User: How does a binder hold on to a largely helical patch where acidic side chains, arginines and aromatic rings sit close together, each needing a different kind of partner? The target is a bacterial Sel1 repeat-containing protein, and the starting design is an 84-residue minibinder.

Target: MNFEEFQHSLQSPTPPTGLTAALRALWYEGKDDWEKAHQIAQDDESAAGSWVHAYLHRKEGDLGNAAYWYRRAAQPTASGPLRTEWELMVRDLLMKSN

Starting binder: SKEAVDALYDAAGVFVKGLESGEGEALKAADSAYEEMLEIVENDEAAAAQYQRVYNKLSDEQKAEFEKMNQRQQMEMMAKKMLS

Computed backbone of the complex, before any changes:
């Protein structure tokens, strides 16, 4: 599945099948369901799950917690528009899942 | 300082991970992390402020439970909340 298909899937009431946990969390965040996205991300111990977890805490303004999860993800703490990072993460994680 | 807050979070990570593992080396690391967390919060104003902000996010039920806990149990609850 490519980025355009993933983004289009946000118009459906349920996520595509076969997504990794990190991509599923990003799908729910794309639906503006922070709580569901957070539940999925916090249970994913991978670097990808940690990256999404960091993003969710940056979005809510919990910057100390976000910094911790960026370090766990081996990613620099992000800045700039939140939607830009969301798109970057989706593109990166879709590429790695193929 | 920012460095102390980051160290508090890193120690919380080690503490929680060791408790989840339950294995000897990880438990020793958890004991050291617990002591480090106490020291950081006691000696750094920004770290103490961050610890207080996390406490304020606890529910009324969690705060009531916290008040009945010993210091190590309190730190376990706080570390889990910090990383949630």
């Amino acid at each position: 599945m490519n980025f355009e298909e993933f983004q289009h899937s946000l118009q459906s009431p349920t996520p595509p099948t076969g997504l990794t946990a990190a991509l599923r969390a990003l799908w729910y965040e794309g639906k503006d369901d922070w709580e569901k996205a957070h539940q999925i991300a916090q249970d994913d111990e991978s670097a990808a799950g940690s990256w999404v977890h960091a993003y969710l805490h940056r979005k809510e303004g919990d910057l100390g917690n976000a910094a911790y999860w960026y370090r766990r993800a081996a990613q620099p703490t992000a800045s700039g528009p939140l939607r830009t990072e969301w798109e970057l993460m989706v593109r990166d994680l879709l590429m790695k899942s193929n | 300082s920012k460095e102390a807050v980051d160290a508090l979070y890193d120690a919380a990570g080690v503490f929680v991970k060791g408790l989840e593992s339950g294995e000897g080396e990880a438990l020793k690391a958890a004991d050291s992390a617990y002591e480090e967390m106490l020291e950081i919060v006691e000696n750094d104003e920004a770290a103490a402020a961050q610890y207080q902000r996390v406490y304020n996010k606890l529910s009324d039920e969690q705060k009531a439970e916290f008040e009945k806990m010993n210091q190590r149990q309190q730190m376990e609850m706080m570390a889990k909340k910090m990383l949630s």

Model: It has to match charges and cover rings while making up for the hydrogen bonds that polar groups lose on leaving water. Nothing here is measured: all structures and binding effects are computed predictions. Each trial is compared with the incumbent, the best design so far.

User: What does L83F+S84L do? At the binder's tail, L83 rests on target Y68 and makes a backbone hydrogen bond to W69, while S84 makes backbone bonds to target H57 and N65.

Model: The variant is predicted to bind much more weakly, and it has no reliable placement on the target. Two larger side chains may crowd the tail out of position, though their effects cannot be separated.

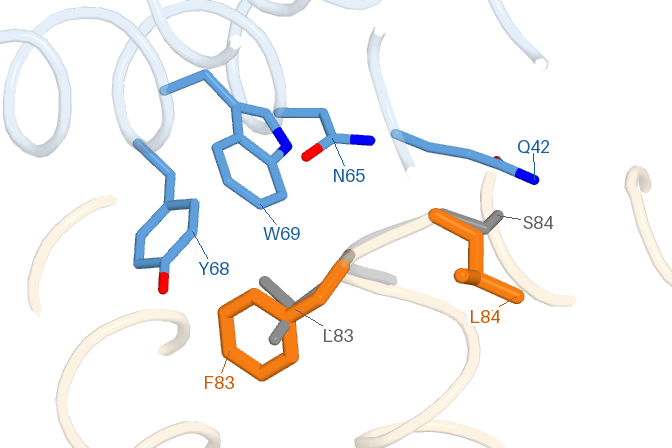
L83F+S84L is shown near target Q42, N65, Y68 and W69, with old side chains in gray, new ones in orange and target residues in blue. In every panel, a dashed line is a polar contact in that particular model; only those that persist from model to model count as bonds in the text.

User: In the binder's first helix, D6 lies against target R71, forming a salt bridge and a backbone hydrogen bond, and Y9 covers target G64, N65 and Y68. What about D6E+Y9H?

Model: Predicted binding is weaker, with an uncertain pose. Glutamate keeps the charge but extends its reach, and histidine offers a smaller, more polar ring, so either could disturb the fit.

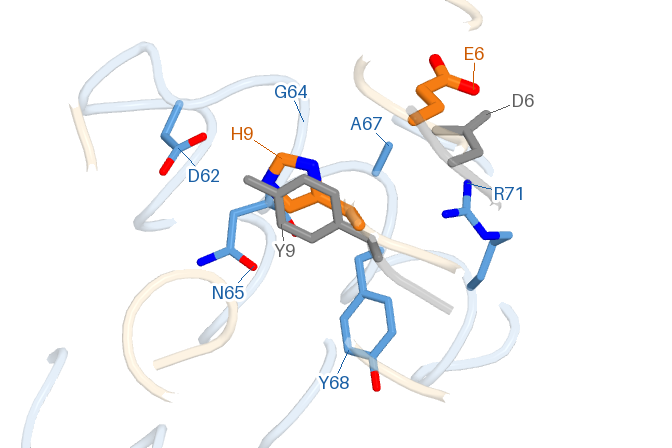
D6E+Y9H appears with target G64, N65, Y68 and R71.

User: D6A+G13S changes that same partner of target R71, plus a glycine that only grazes target Y68. How does it fare?

Model: It is predicted to bind more weakly, and its contacts cannot be assigned with confidence. Alanine has no polar group to offer the arginine, which is a plausible cost, but the serine may contribute too.

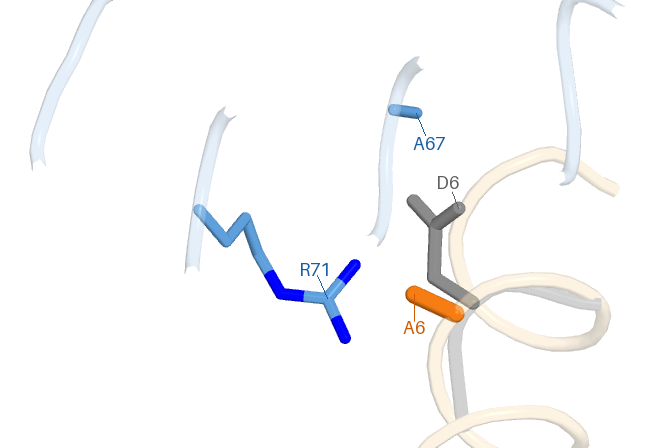
D6A is shown beside target A67 and R71.

User: And Y9D+K57R? Binder Y9 lies over target G64, N65 and Y68, and binder K57, in the third helix, forms a salt bridge with target D62.

Model: Much weaker binding is predicted, without a dependable pose. Arginine preserves the positive charge, so suspicion falls more on trading a broad ring for a short acid that is costly to bury.

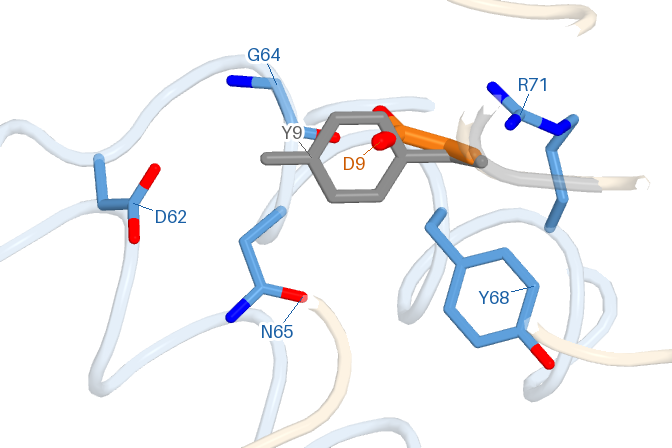
Y9D, laid onto the earlier design's pose, appears with target G64, N65 and Y68.

User: Binder D6 and D10 both pair with the charge of target R71. What happens with D6P+D10A?

Model: This design is expected to bind far more weakly, and where it sits is unclear. Neither replacement can form a salt bridge, and proline may also distort the first helix.

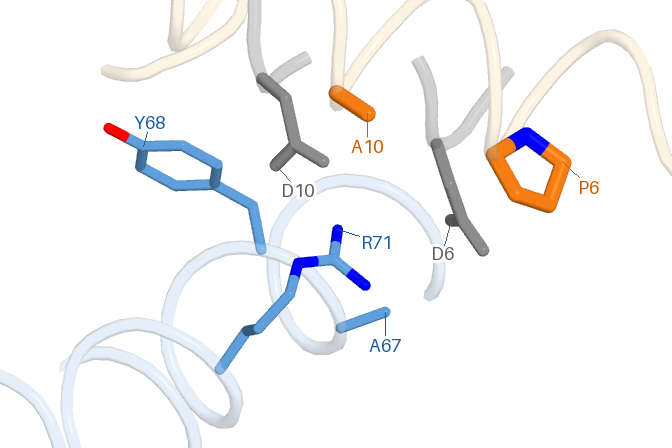
D6P+D10A is drawn with target A67, Y68 and R71.

User: How about D6N+Y9V, at the binder's contacts with target R71 and the surface around target Y68?

Model: The prediction is for much weaker binding, with no settled arrangement. Valine probably cannot cover what the ring covers, and it is a poorer helix former. Asparagine's own effect is hidden by the pairing.

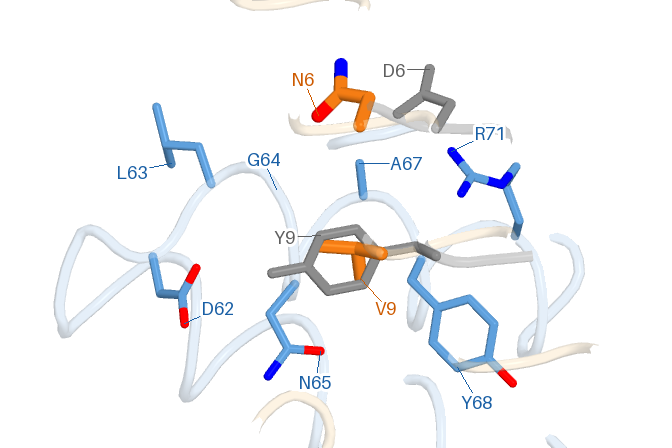
D6N+Y9V appears among target G64, N65, A67, Y68 and R71.

User: D10K+S84T alters a salt bridge to target R71 and the tail residue whose backbone bonds to target H57 and N65. What follows?

Model: The pair is predicted to bind far more weakly, leaving the geometry in doubt. Lysine would put a positive charge beside the target's arginine, so repulsion is a reasonable guess, although threonine's branching could also hinder the tail.

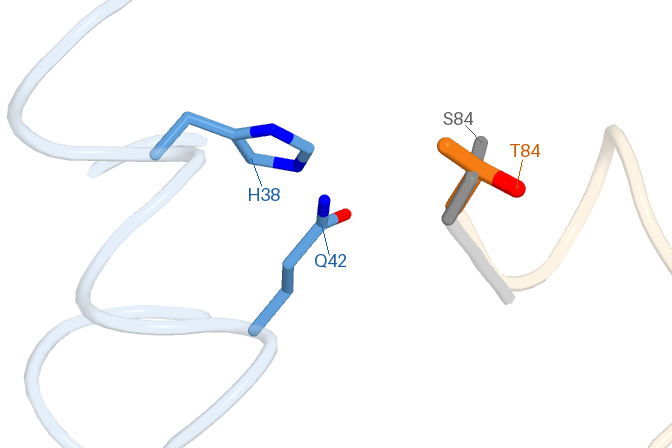
S84T is shown with target H38 and Q42.

User: What if D6F+Y9E replaces the acid facing target R71 and the ring lying on target G64, N65 and Y68?

Model: Modelled binding is much weaker, and no trustworthy pose emerges. The swaps put a ring at a polar contact and a charge at a packing contact, probably mismatching both.

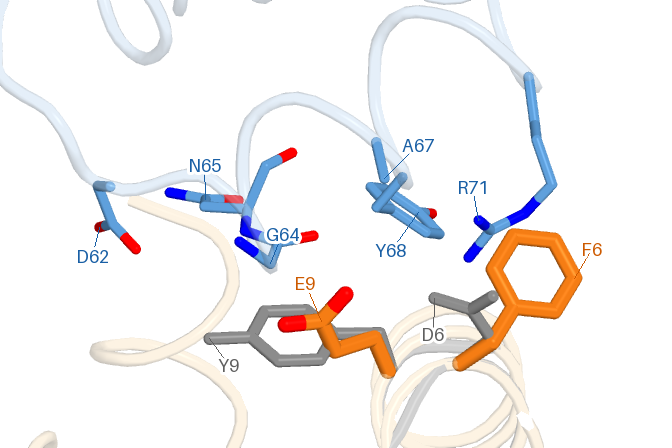
D6F+Y9E is superimposed on the earlier design's pose, with target G64, N65, Y68 and R71.

User: Binder M82, in the fifth helix, makes a backbone hydrogen bond to target N65, which binder Y9 also touches. What does Y9R+M82L give?

Model: It gives a design predicted to bind much more weakly, with unresolved contacts. Leucine retains the backbone groups, so the likelier problem is a flexible, charged arginine standing in for a flat ring.

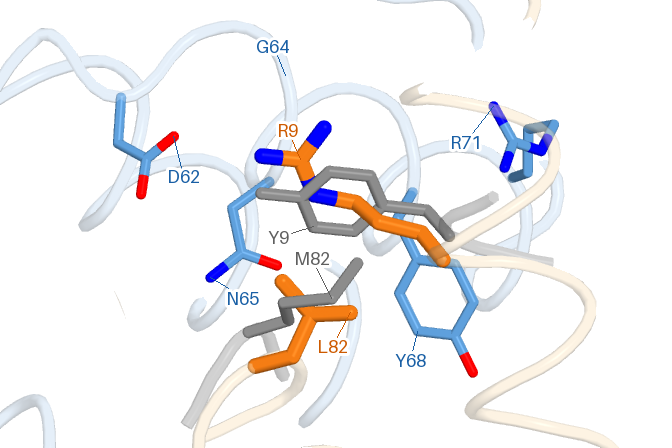
Y9R+M82L is drawn with target G64, N65 and Y68.

User: And D6I+Q50R? Binder D6 pairs with target R71, while Q50, in the binder's third helix, just brushes target D62.

Model: Far weaker binding is expected, and the binder cannot be placed reliably. An arginine near the target's acid looks complementary, but it may not fit, and isoleucine's side chain cannot hydrogen bond to target R71.

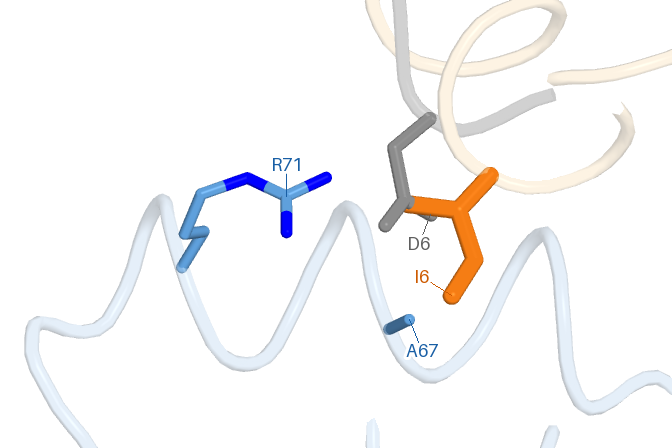
D6I appears beside target A67 and R71.

User: What about D10G+S84H, at the salt bridge to target R71 and the tail's backbone bonds to target H57 and N65?

Model: This variant is predicted to bind much more weakly, in no clear orientation. Glycine removes the acid and tends to loosen helices, while histidine may be too large for the tail's position.

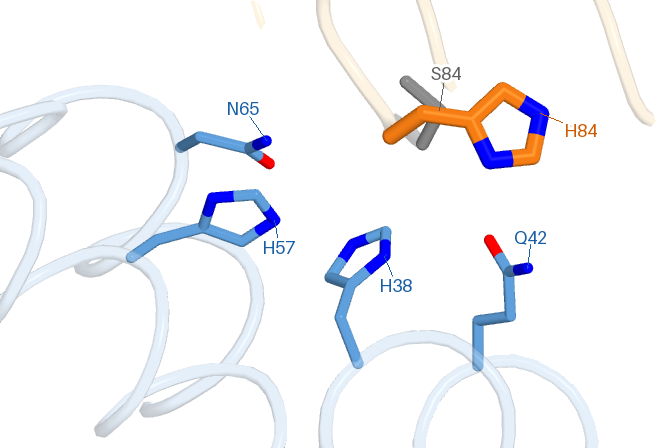
S84H is shown with target H38, Q42, H57 and N65.

User: M82Y+S84I changes two binder residues that make backbone bonds to target N65, with S84 also reaching target H57. How does it compare?

Model: Computed binding is far weaker and the pose is doubtful, so the starting design remains the incumbent. Backbone bonds still require room for the attached side chains, and these bulkier ones may prevent a close approach.

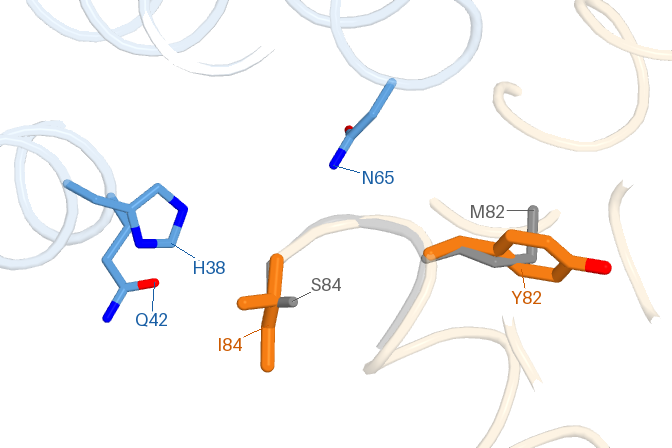
M82Y+S84I appears with target H38, Q42 and N65.

User: In Y9F+A26S, the tyrosine covers target G64, N65 and Y68, while the alanine, in the binder's second helix, has no lasting target contact. What is the result?

Model: Predicted binding is essentially unchanged, and the incumbent stays. Binder F9 covers the same residues, and S26 makes no consistent contact. This suggests that the ring does the work at position 9 and the hydroxyl is dispensable.

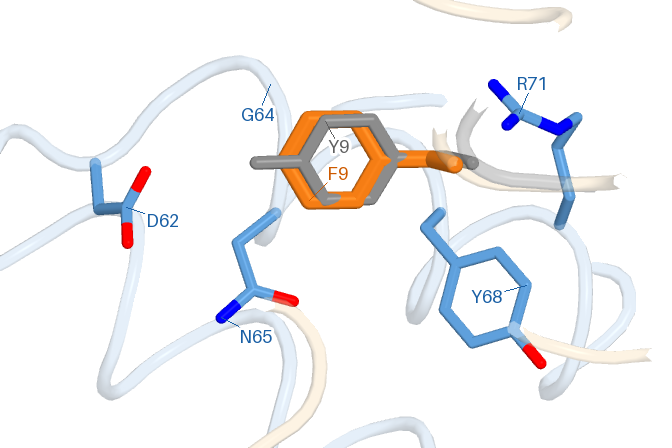
Y9F is drawn with target G64, N65 and Y68.

User: Neither E25 in the binder's second helix nor V54 in its third touches the target consistently. What does E25G+V54A do?

Model: It is predicted to bind more tightly and becomes the incumbent. The new residues make no steady contact either, but the interface shifts elsewhere. Binder R53 settles against target D62, binder K57 gains a salt bridge to target E60, and binder S84 gains a backbone bond to target H53. The backbone bonds from binder D6 to target R71 and from binder L83 to target W69 disappear.

A small adjustment in helix packing could be responsible, but direct contacts do not explain the gain, and neither swap can be credited alone.

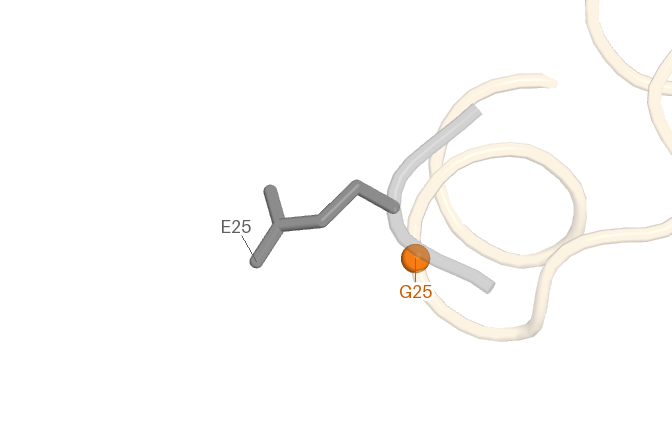
E25G is shown with no target residue close enough to be drawn.

User: On that background, what about G13D+K17R in the first helix? Binder G13 only skims target Y68, and binder K17 has no regular partner on the target.

Model: Tighter binding is predicted, and both swaps carry forward. Binder D13 lies against target Y68, hydrogen bonds to it and forms a salt bridge with target R72. Binder R17 brings a like charge near that arginine, and binder S84 loses its backbone bond to target N65. The new acid plausibly outweighs these costs, and replacing glycine may steady the helix, though the swaps are not tested apart.

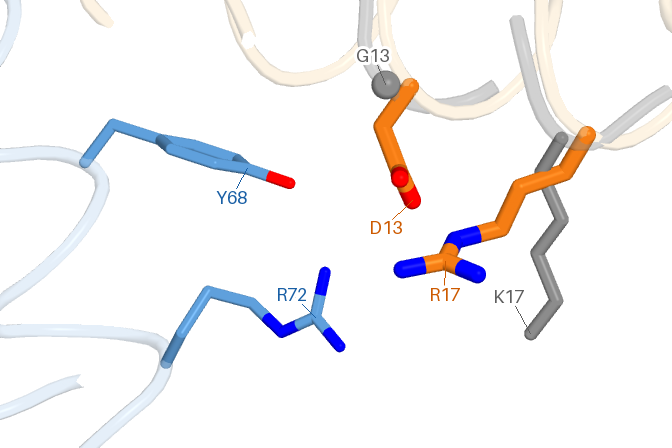
G13D+K17R appears with target Y68 and R72.

User: Binder R17 now sits near target R72, and binder S84 makes backbone bonds to target H53 and H57. How does R17E+S84A fare?

Model: It is predicted to bind more weakly, so neither swap is kept. Binder E17 finds no steady partner, A84 retains the backbone bonds, and D13 stops packing against target Y68. Removing an apparent repulsion thus creates no new salt bridge. Binder E17 might instead repel D13, a helical turn away, but the contacts leave the cause open.

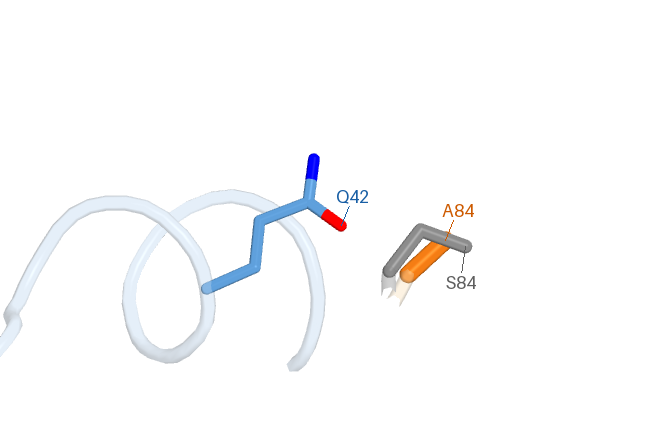
S84A is shown beside target Q42.

User: What of D13T+Q50S? Binder D13 engages target Y68 and R72, and in the incumbent Q50 hydrogen bonds to target D62 and rests on target G64.

Model: Binding is predicted to be much weaker, with no credible pose, and the incumbent stands. Threonine lacks the charge for a salt bridge, and serine may be too short to replace glutamine, so separate parts of the interface could suffer together.

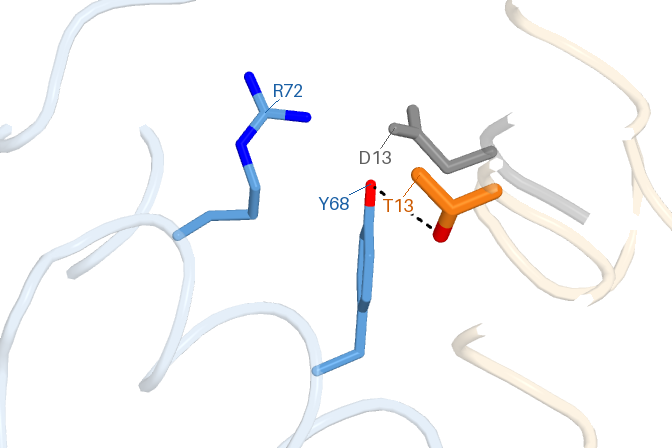
D13T is drawn with target Y68 and R72.

User: And D6Q+K68G? Binder D6 still lies against target R71 in a salt bridge, while the binder's own K68, in its fourth helix, has no persistent target contact.

Model: This pair is predicted to bind more tightly and takes over as the incumbent. Binder Q6 hydrogen bonds to target R71 and to the backbone of target G64 and Y68, and it nestles against target A67, Y68 and R71. Binder G68 has no steady contact, while D13 loses its hydrogen bond and packing with target Y68 but keeps its salt bridge.

Glutamine reaches farther than aspartate and can both donate and accept hydrogen bonds, which may more than repay the lost charge. A contribution from K68G cannot be excluded.

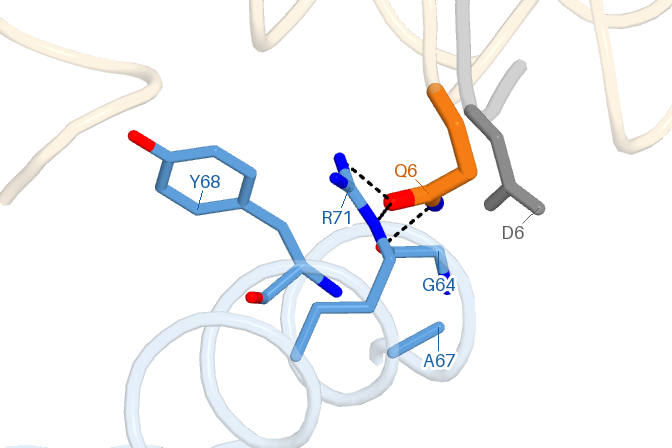
D6Q appears with target G64, A67, Y68 and R71.

User: Which design is best overall?

Model: The one carrying D6Q+G13D+K17R+E25G+V54A+K68G. It is predicted to bind far more tightly than the start, and its interface is modelled with confidence.

Final binder: SKEAVQALYDAADVFVRGLESGEGGALKAADSAYEEMLEIVENDEAAAAQYQRAYNKLSDEQKAEFEGMNQRQQMEMMAKKMLS

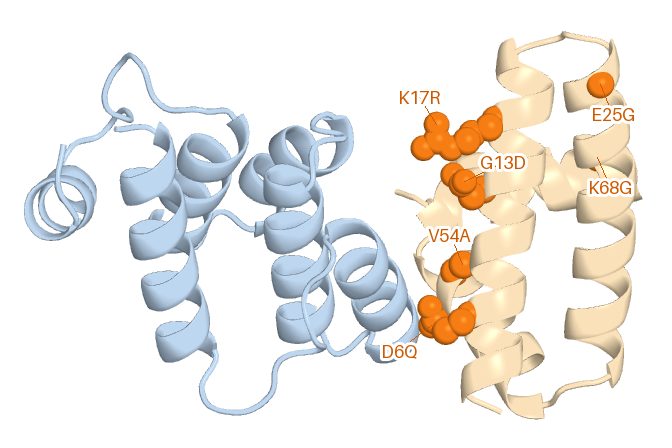
The whole final complex shows the target in pale blue and the binder in pale orange, with side chains that differ from the start as orange spheres.

User: What does this target want from a binder?

Model: Along the binder's first helix, the predictions favor glutamine at 6 to reach the target's backbone and R71, tyrosine or phenylalanine at 9 to cover target G64, N65 and Y68, and acids at 10 and 13 facing target R71 and R72.

From the third helix, they favor long polar and basic side chains for the target's acidic stretch: binder Q50 and R53 meet target D62, and binder K57 bridges target E60 and D62. At the tail, binder L83 rests on target Y68, while M82 and a small residue at 84 supply backbone bonds to target N65, H53 and H57. Swaps outside the contact surface can help as well.

Because the swaps come in pairs, the warnings about single positions are inferences. The predictions disfavor small or charged replacements for the ring at 9, nonpolar residues at 6, removal of the acids at 10 or 13, and added bulk at 84.